Antibody Fv variants against a bacterial cyclophilin-like domain

A phenylalanine on one of the target's strands lay within the site studied here, in the company of several tyrosines and an aspartate. The target was a bacterial cyclophilin-like domain-containing protein, possibly a single domain of it, and the binder was an antibody Fv. All structures and binding changes were computed, and none was checked by experiment.

Target sequence: MINIRITAGGQSFQAKLYDNETTRVFLELLPMTVDMGELNGNEKYAYLSNSLPVNAGNPSTIHTGDIMLFGSDCLVLFYEDFSTSYSYTTIGYVEDISGFKESLGGGSVQVGFSID

Starting Fv: VH: QVQLVQSGAEVKKPGASVKVSCKASGYTVNDKEIHWVRQAPGQGLEWMGFINTETGVTKYNEKFKGKATMTSDTSASTAYMELSSLRSDDTAVYYCARGYSPFGGFDYWGQGTTVTVSS VL: DIVMTQSPSTLSASVGDRVTITCKASQSIFIYLAWYQQKPGKAPKLLISDASSLESGVPSRFSGSGSGTEFTLTISSLQPDDFATYFCQQYFSGVRTFGQGTKLEIK

Modelled complex:
């Protein structure tokens, strides 16, 4: 597990990344700040400037704080718990989700990703 | 019911610019990206890029960087694509399309706007 | 960019025929592929998403299959309304690409 920091809405969150080929390339993009758009009332998304290695599978259940990749370059932050039929490459998760949904807000949001 | 209505046909001279509009109406919680697709006479479809109307974020096909500029006016529910420094090979039909981004294909399309560039 | 290659470029067939159109991707796109139908002077119409999922209102004679790099669109019994140009399109990447098209003509 690799530790990173996510910042949004003036708040900071600790997240853990799984140790895999996808996350190793993802870490090379950090630090980064992205403008993330609202999607489906349960997630924020942004297209990365570079494709990441893909190992897609259906997680069946999404949890608040999950960090995933859709397709080759779409980063997704989930802020609701729900069931899904879509396939994603797993990246990581926010550890303490207290205030996470609130910090993301109801619309678009600027999100920072950094290694502490 | 989602509808995309585009501005009318344009005839332009080389070197001019043109701004095509795409007005969206109807309800959808997932209709944030407006994509632009070009089709030259007798040719296939070419993806030009998109604008996220919520964030203002754009992504362009490298072929059209510097040629196309995508903008939006959320208060008018309208996306725009401006083509600059027009050449005769910019003659094409230009479509706007809505995707369920990042999922799925484009399920709604504008009627197309014919841009003719001739000297 | 992910290159999408369709075959054949033109296909002649008769009403009632079974036809198959192939689309190949330059790299794996999993199942993130759409098929469109376009008639002259009209905007494209989405037929299939996710390689095999029929869009609402599309006749059941249309079907799609495939994953990875190779995909097919099949029309099981060709109708007069089906003579058109067909395109595949990937959305595995934020940089979308279309196949060059397959024109389905009446024999």
């Amino acid at each position: 597990m690799i530790n990173i920091r996510i910042t949004a809405g003036g708040q900071s969150f600790q997240a853990k990344l799984y140790d895999n080929e996808t996350t190793r390339v993802f870490l090379e993009l950090l630090p980064m700040t992205v403008d993330m758009g609202e999607l489906n009332g349960n997630e924020k998304y942004a297209y990365l400037s570079n494709s990441l290695p893909v190992n897609a599978g259906n997680p069946s259940t999404i949890h608040t704080g999950d960090i995933m990749l859709f397709g080759s370059d779409c980063l997704v932050l989930f802020y609701e718990d729900f069931s899904t039929s879509y396939s994603y490459t797993t990246i990581g998760y926010v550890e303490d989700i207290s205030g996470f949904k609130e910090s993301l807000g109801g619309g678009s949001v600027q999100v920072g990703f950094s290694i502490d | 019911q989602v509808q995309l209505v585009q501005s009318g046909a344009e005839v332009k001279k080389p070197g001019a610019s043109v701004k095509v509009s795409c007005k969206a109406s109807g309800y959808t919680v997932n209709d944030k990206e407006i994509h632009w697709v070009r089709q030259a006479p007798g040719q296939g479809l070419e993806w030009m890029g998109f604008i996220n109307t919520e964030t203002g974020v754009t992504k362009y096909n490298e072929k059209f960087k510097g040629k196309a500029t995508m903008t939006s006016d959320t208060s008018a529910s309208t996306a725009y694509m401006e083509l600059s420094s027009l050449r005769s090979d910019d003659t094409a039909v230009y479509y706007c399309a809505r995707g369920y981004s990042p999922f799925g294909g484009f399920d709604y399309w504008g009627q197309g706007t014919t841009v003719t560039v001739s000297s | 960019d992910i290159v999408m290659t369709q075959s054949p470029s033109t296909l002649s067939a008769s009403v009632g025929d079974r036809v198959t159109i192939t689309c190949k991707a330059s790299q794996s796109i999993f199942i993130y592929l759409a098929w469109y139908q376009q008639k002259p002077g009209k905007a494209p119409k989405l037929l299939i998403s996710d390689a095999s999922s029929l869009e609402s209102g599309v006749p059941s004679r249309f079907s799609g299959s495939g994953s990875g790099t190779e995909f097919t669109l099949t029309i099981s019994s060709l109708q007069p309304d089906d003579f058109a140009t067909y395109f595949c399109q990937q959305y595995f990447s934020g940089v979308r690409t279309f196949g060059q098209g397959t024109k389905l003509e009446i024999k």

Binder residues are marked HC (heavy chain) or LC (light chain), and numbering runs sequentially along each chain. Each round mutated the best design so far, called the reference, and was compared with it.

Round 1 combined HC S101R with LC V95P and gave a far poorer predicted binder. In CDR-H3, HC S101 had hydrogen-bonded to target Y47, while LC V95 in CDR-L3 had only grazed target D73. The variant could not be placed reliably on the target. Crowding by the arginine or a loop distorted by the proline were both possible causes.

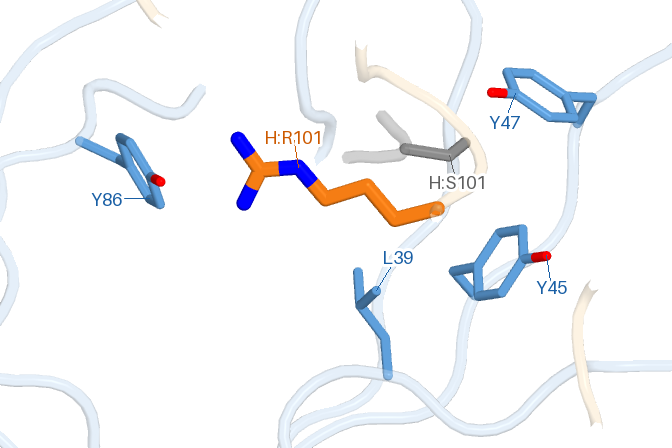
HC S101R with target L39, Y45, Y47 and Y86, showing the old side chain in gray, the new one in orange and target residues in blue. These views use one predicted model apiece and draw its polar contacts as dashes; only those that persist from model to model count as bonds in the text.

In round 2, HC N52I with HC P102M was predicted to impair binding. The isoleucine in CDR-H2 rested against target Y45 but could not make the asparagine's hydrogen bond to it. The methionine kept the proline's contacts with target L39, F70 and C74, and exchanged Y47 for Y45. HC Y100 also lost its hydrogen bond to target N40, so the greasier side chains may have failed to repay the polar losses.

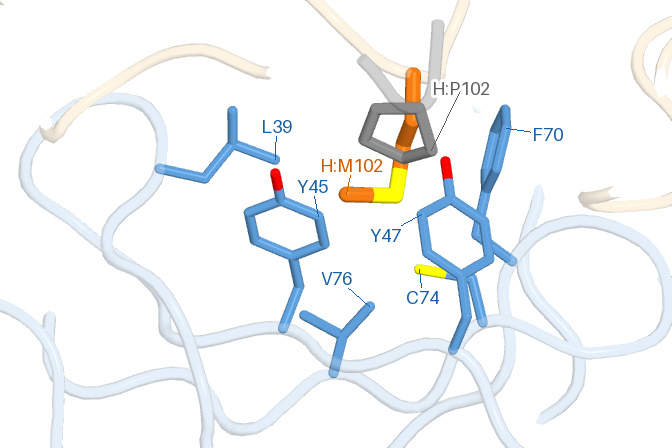
HC P102M with target L39, Y45, Y47, F70, C74 and V76.

Round 3 tried HC K32W alone, and predicted affinity decreased. The CDR-H1 lysine had brushed target E38 and Y45, whereas the tryptophan found no lasting partner. HC Y100 again lost its bond to target N40, and LC F30 moved from target S87 to V54 and A56. These shifts, or the removal of a positive charge near target E38, may have been responsible.

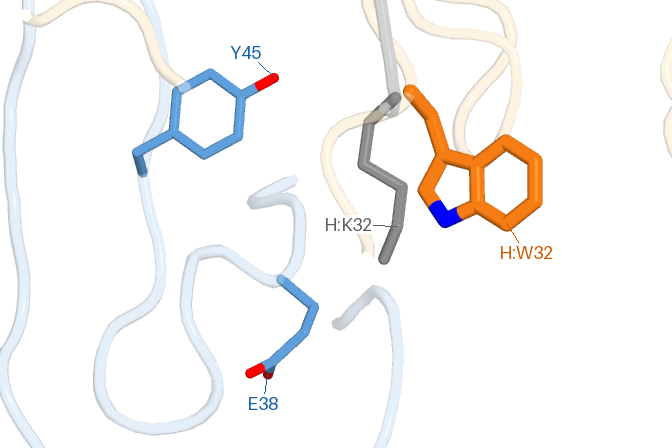
HC K32W with target E38 and Y45.

With HC S101T and LC G94P, the round 4 variant was predicted to bind much more weakly. In the reference, the serine bonded to target Y47 and the glycine backbone to target D73. Proline has no backbone NH and restricts loop shape, which might have disrupted the latter bond. No dependable model of the complex emerged, however, and the threonine could have contributed.

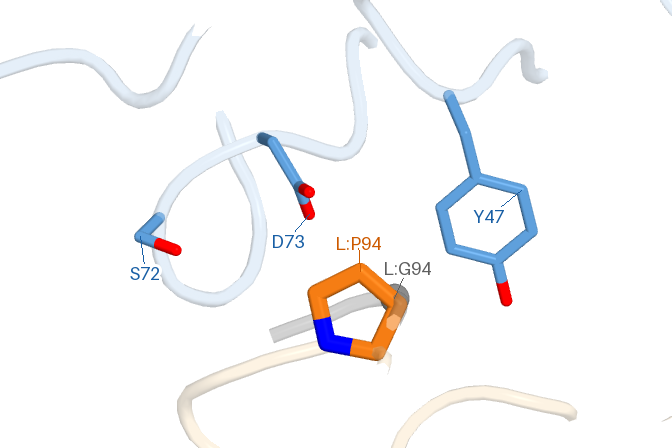
LC G94P with target Y47, S72 and D73.

HC N30I, in round 5, left predicted affinity about the same, and the reference was kept. The CDR-H1 asparagine had lain against target N40 and hydrogen-bonded to its backbone, while the isoleucine made no persistent contact. That link to a target loop apparently contributed little.

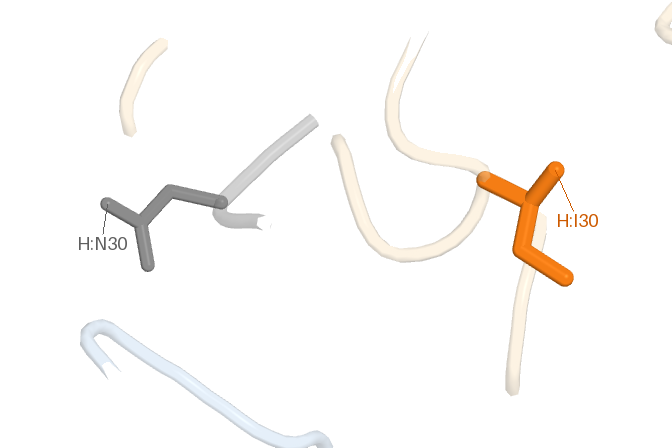
HC N30I, with the old binder laid onto the new pose and no target residue near enough to draw.

Round 6 paired HC N30R with LC Y32R, and predicted affinity decreased sharply. HC R30 gave up the contact with target N40, a loss tolerated in round 5. In CDR-L1, LC Y32 had covered target F70 and G71 and bonded to the S87 backbone; the arginine touched target F70 and Y86 without that bond. Losing an aromatic ring beside F70 seemed the likelier cause, though neither arginine was tested alone.

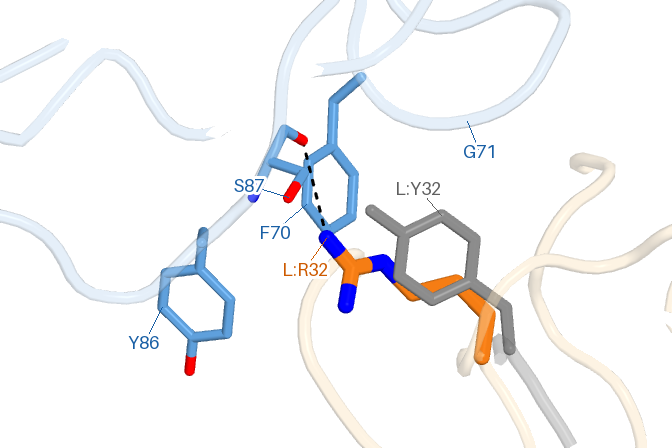
LC Y32R with target F70, G71, Y86 and S87.

Round 7 introduced LC G94W, which was predicted to improve binding and was carried forward. The tryptophan kept the backbone hydrogen bond to target D73, settled against target Y47 and D73, and bonded to the backbone of target L48. HC E33 replaced LC R96 as a hydrogen-bond partner of target Y47, and LC F30 reached target A56. The indole probably helped by offering a broad surface and an NH donor where glycine had no side chain.

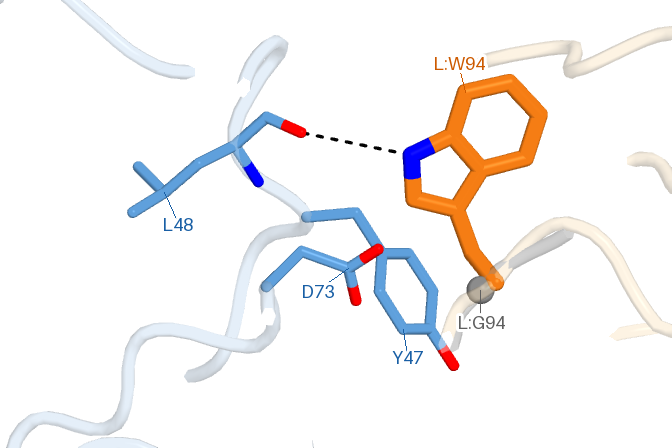
LC G94W with target Y47, L48 and D73.

Adding HC Y100F and LC Y32R in round 8 produced a far poorer predicted binder than the new reference. Lacking a hydroxyl, HC F100 still touched target N40 but could not bond to it, and it lost contact with target Y86. LC R32 retained target F70 and, this time, the bond to the S87 backbone, but lost G71. A second large drop with this arginine suggested that the ring mattered more than the bond.

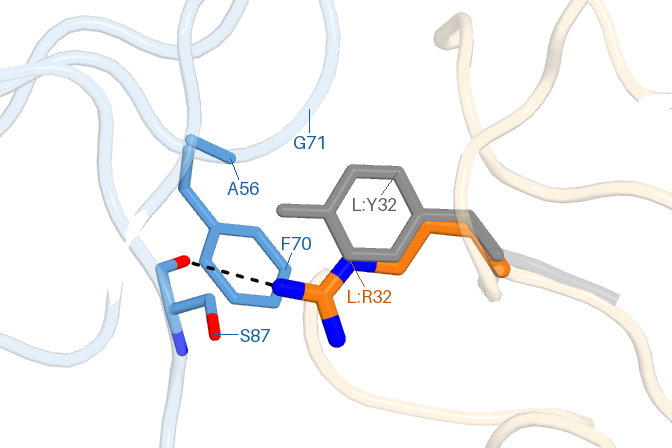
LC Y32R with target A56, F70, G71 and S87.

In round 9, HC E33D and HC E54A together were predicted to impair binding severely. HC E33 in CDR-H1 had both packed against and hydrogen-bonded to target Y45 and Y47. Aspartate, with the same charge but one carbon fewer, hardly reached them. In CDR-H2, the alanine lost the glutamate's bonds to the backbones of target E38 and S108. Either shortening could have accounted for much of the drop.

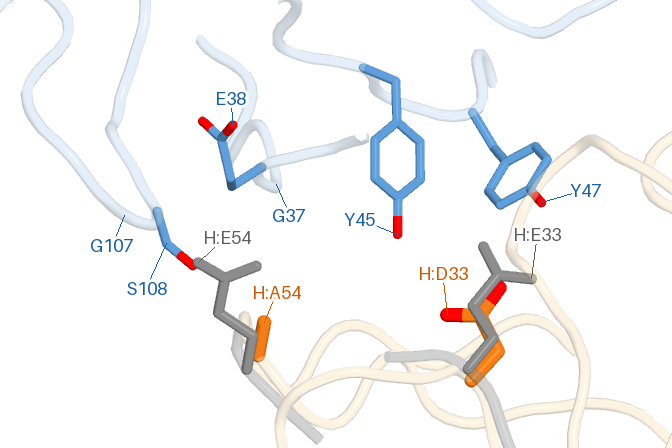
HC E33D and HC E54A with target G37, E38, Y45, Y47, G107 and S108.

The round 10 variant, carrying LC S93I, was predicted to bind more weakly. The serine's hydrogen bond to target D73 gave way to simple packing, probably a poor trade beside a carboxylate. Bonds from HC Y100 to target N40 and from LC W94 to target L48 also disappeared, and new contacts with target E43 and G107 evidently did not compensate.

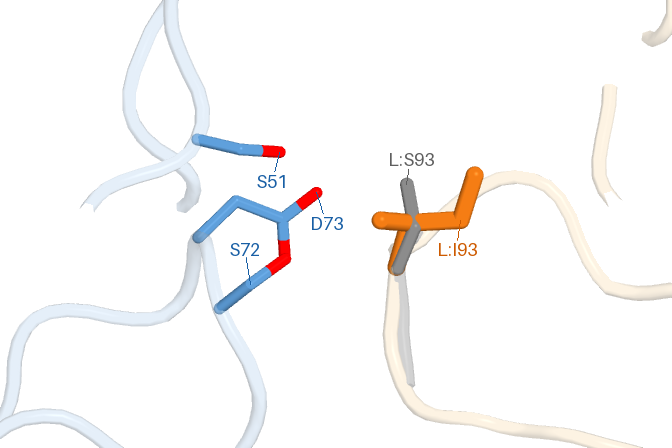
LC S93I with target S51, S72 and D73.

Round 11 brought together HC P102G and LC S93R, and predicted affinity decreased. The proline had nestled against target Y47, F70 and C74, and the serine had bonded to target D73. The variant adopted a different pose, with HC G102 skimming target I2 and K16. LC R93 formed a salt bridge with target D66, hydrogen-bonded to Y18 and T61, and touched H63. Because the whole Fv had moved, these contacts said little about either mutation at the original site.

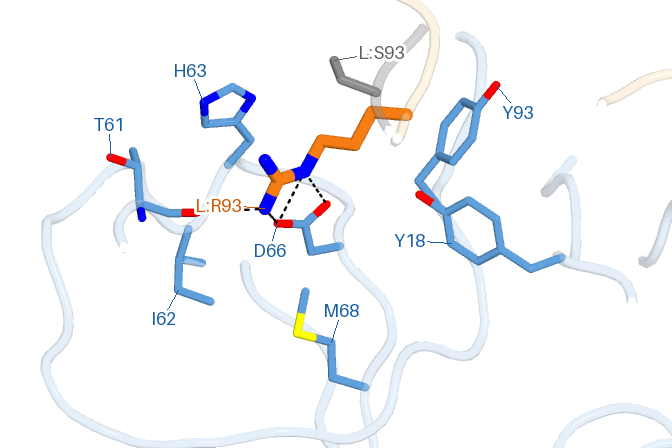
LC S93R with target Y18, T61, H63, D66 and their neighbours, the old binder laid onto the new pose.

HC E33S with HC N52L made the round 12 variant a much poorer predicted binder. The serine reached neither target Y45 nor Y47, and the leucine leaned on Y45 without the asparagine's hydrogen bond. LC Y32 did gain a bond to the backbone of target G71. Taken with rounds 2 and 9, the result suggested that the two target tyrosines needed polar partners long enough to reach them.

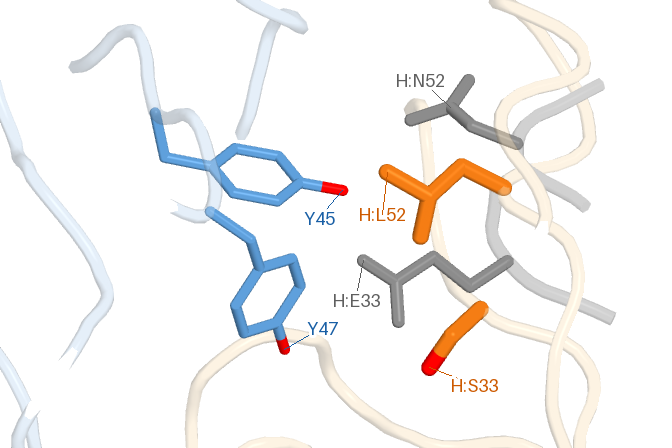
HC E33S and HC N52L with target Y45 and Y47.

Round 13 combined HC V29T with LC Y32F; this variant was predicted to bind more tightly and became the reference. HC position 29 in CDR-H1 had no stable target contact with either residue. LC F32 gave up the bond to the target S87 backbone but lay against A56 and S87 as well as F70 and G71. CDR-H3 also adjusted: HC S101 bonded to target Y86, HC P102 moved from target Y47 to Y45, HC F103 gained target C74, and HC Y100 left target N40. A nonpolar ring plausibly suited this patch, although an indirect effect of the threonine could not be excluded.

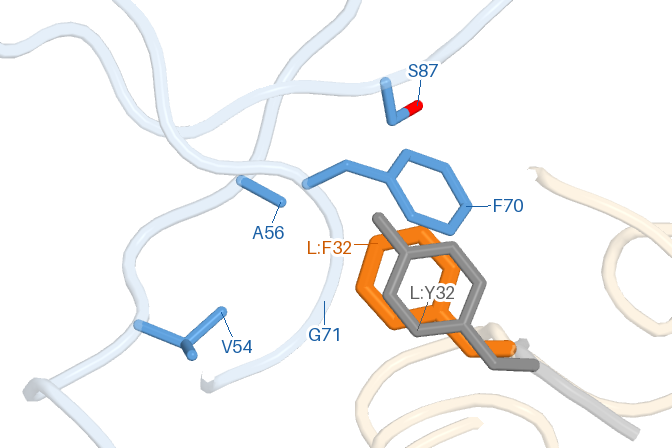
LC Y32F with target V54, A56, F70, G71 and S87.

With HC Y100E and LC L33V in round 14, predicted affinity increased, and both mutations were carried forward. Neither position, in CDR-H3 and CDR-L1 respectively, held a steady contact before or after. Elsewhere, LC F30 merely shifted from target V54 to S87. The contacts did not explain the gain.

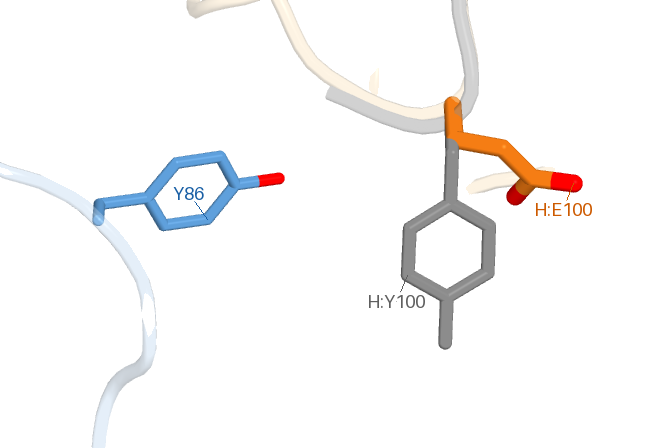
HC Y100E with target Y86.

In round 15, HC D31S and LC I31V yielded a poorer predicted binder. The CDR-H1 aspartate's faint contact with target L39 vanished, while the CDR-L1 valine grazed target S87 as the isoleucine had. LC F30 left target S87 for V54 and N55, and HC F103 picked up target V76. These small changes offered no clear cause.

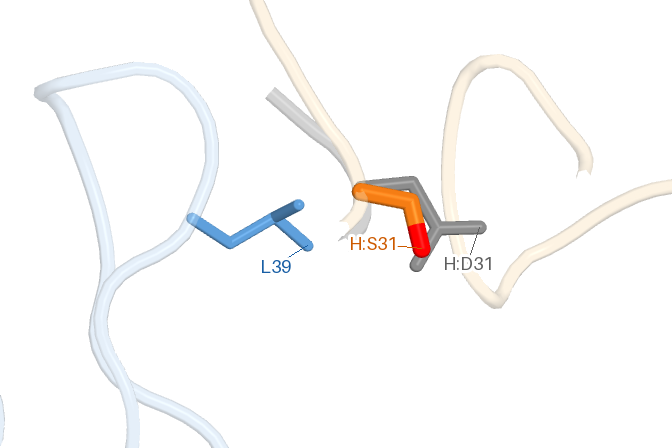
HC D31S with target L39.

Round 16 tested HC E33W with HC S101F, and the variant was predicted to bind far more weakly. The glutamate had bonded to target Y45 and Y47, and the serine to target Y86. Two bulky rings may not have fitted in place of these polar groups, but the modelled complex was too uncertain to tell.

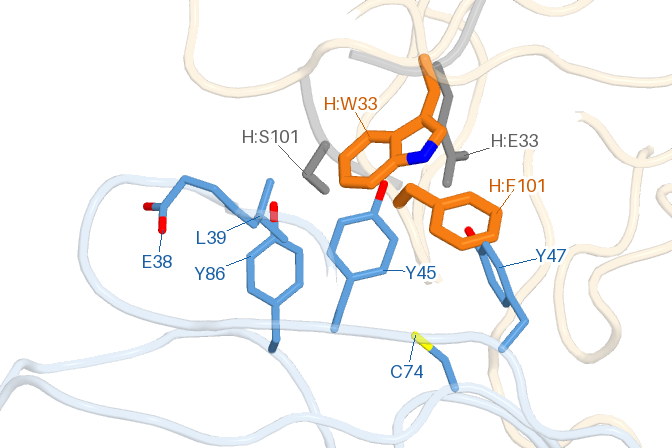
HC E33W and HC S101F, laid onto the earlier design's pose, with target E38, L39, Y45, Y47, C74 and Y86.

The best design overall came from round 14 and was a far better predicted binder than the start, with a confidently modelled interface. It carried HC V29T, HC Y100E, LC Y32F, LC L33V and LC G94W.

Final Fv: VH: QVQLVQSGAEVKKPGASVKVSCKASGYTTNDKEIHWVRQAPGQGLEWMGFINTETGVTKYNEKFKGKATMTSDTSASTAYMELSSLRSDDTAVYYCARGESPFGGFDYWGQGTTVTVSS VL: DIVMTQSPSTLSASVGDRVTITCKASQSIFIFVAWYQQKPGKAPKLLISDASSLESGVPSRFSGSGSGTEFTLTISSLQPDDFATYFCQQYFSWVRTFGQGTKLEIK

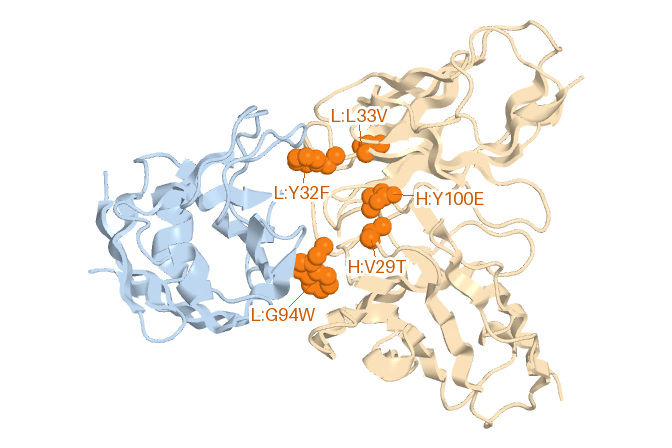
The whole final complex, with the target in pale blue, the binder in pale orange and side chains that differ from the start as orange spheres.

The predictions favored aromatic packing around target F70, supplied by LC F32, LC Y91 and HC F103, with HC P102 against target L39 and Y45. They also favored tryptophan at LC 94, spanning target Y47 and D73, the only gain traced to a single mutation. Beside it, LC F92 held target S72 through its backbone, and the small polar LC S93 bonded to target D73. Target Y45 and Y47 appeared best served by a full-length glutamate at HC 33, supported by the amide of HC N52 and the ring of HC F50. HC position 30 tolerated losing its contact, and HC position 100 did not need a ring in the final setting.

The predictions disfavored isoleucine at LC 93 and tryptophan at HC 32. Less certainly, because these were tried only in pairs, they argued against arginine at LC 32, proline at LC 94 or 95, aliphatic residues at HC 52, a shorter or bulkier residue at HC 33, and anything larger than serine at HC 101.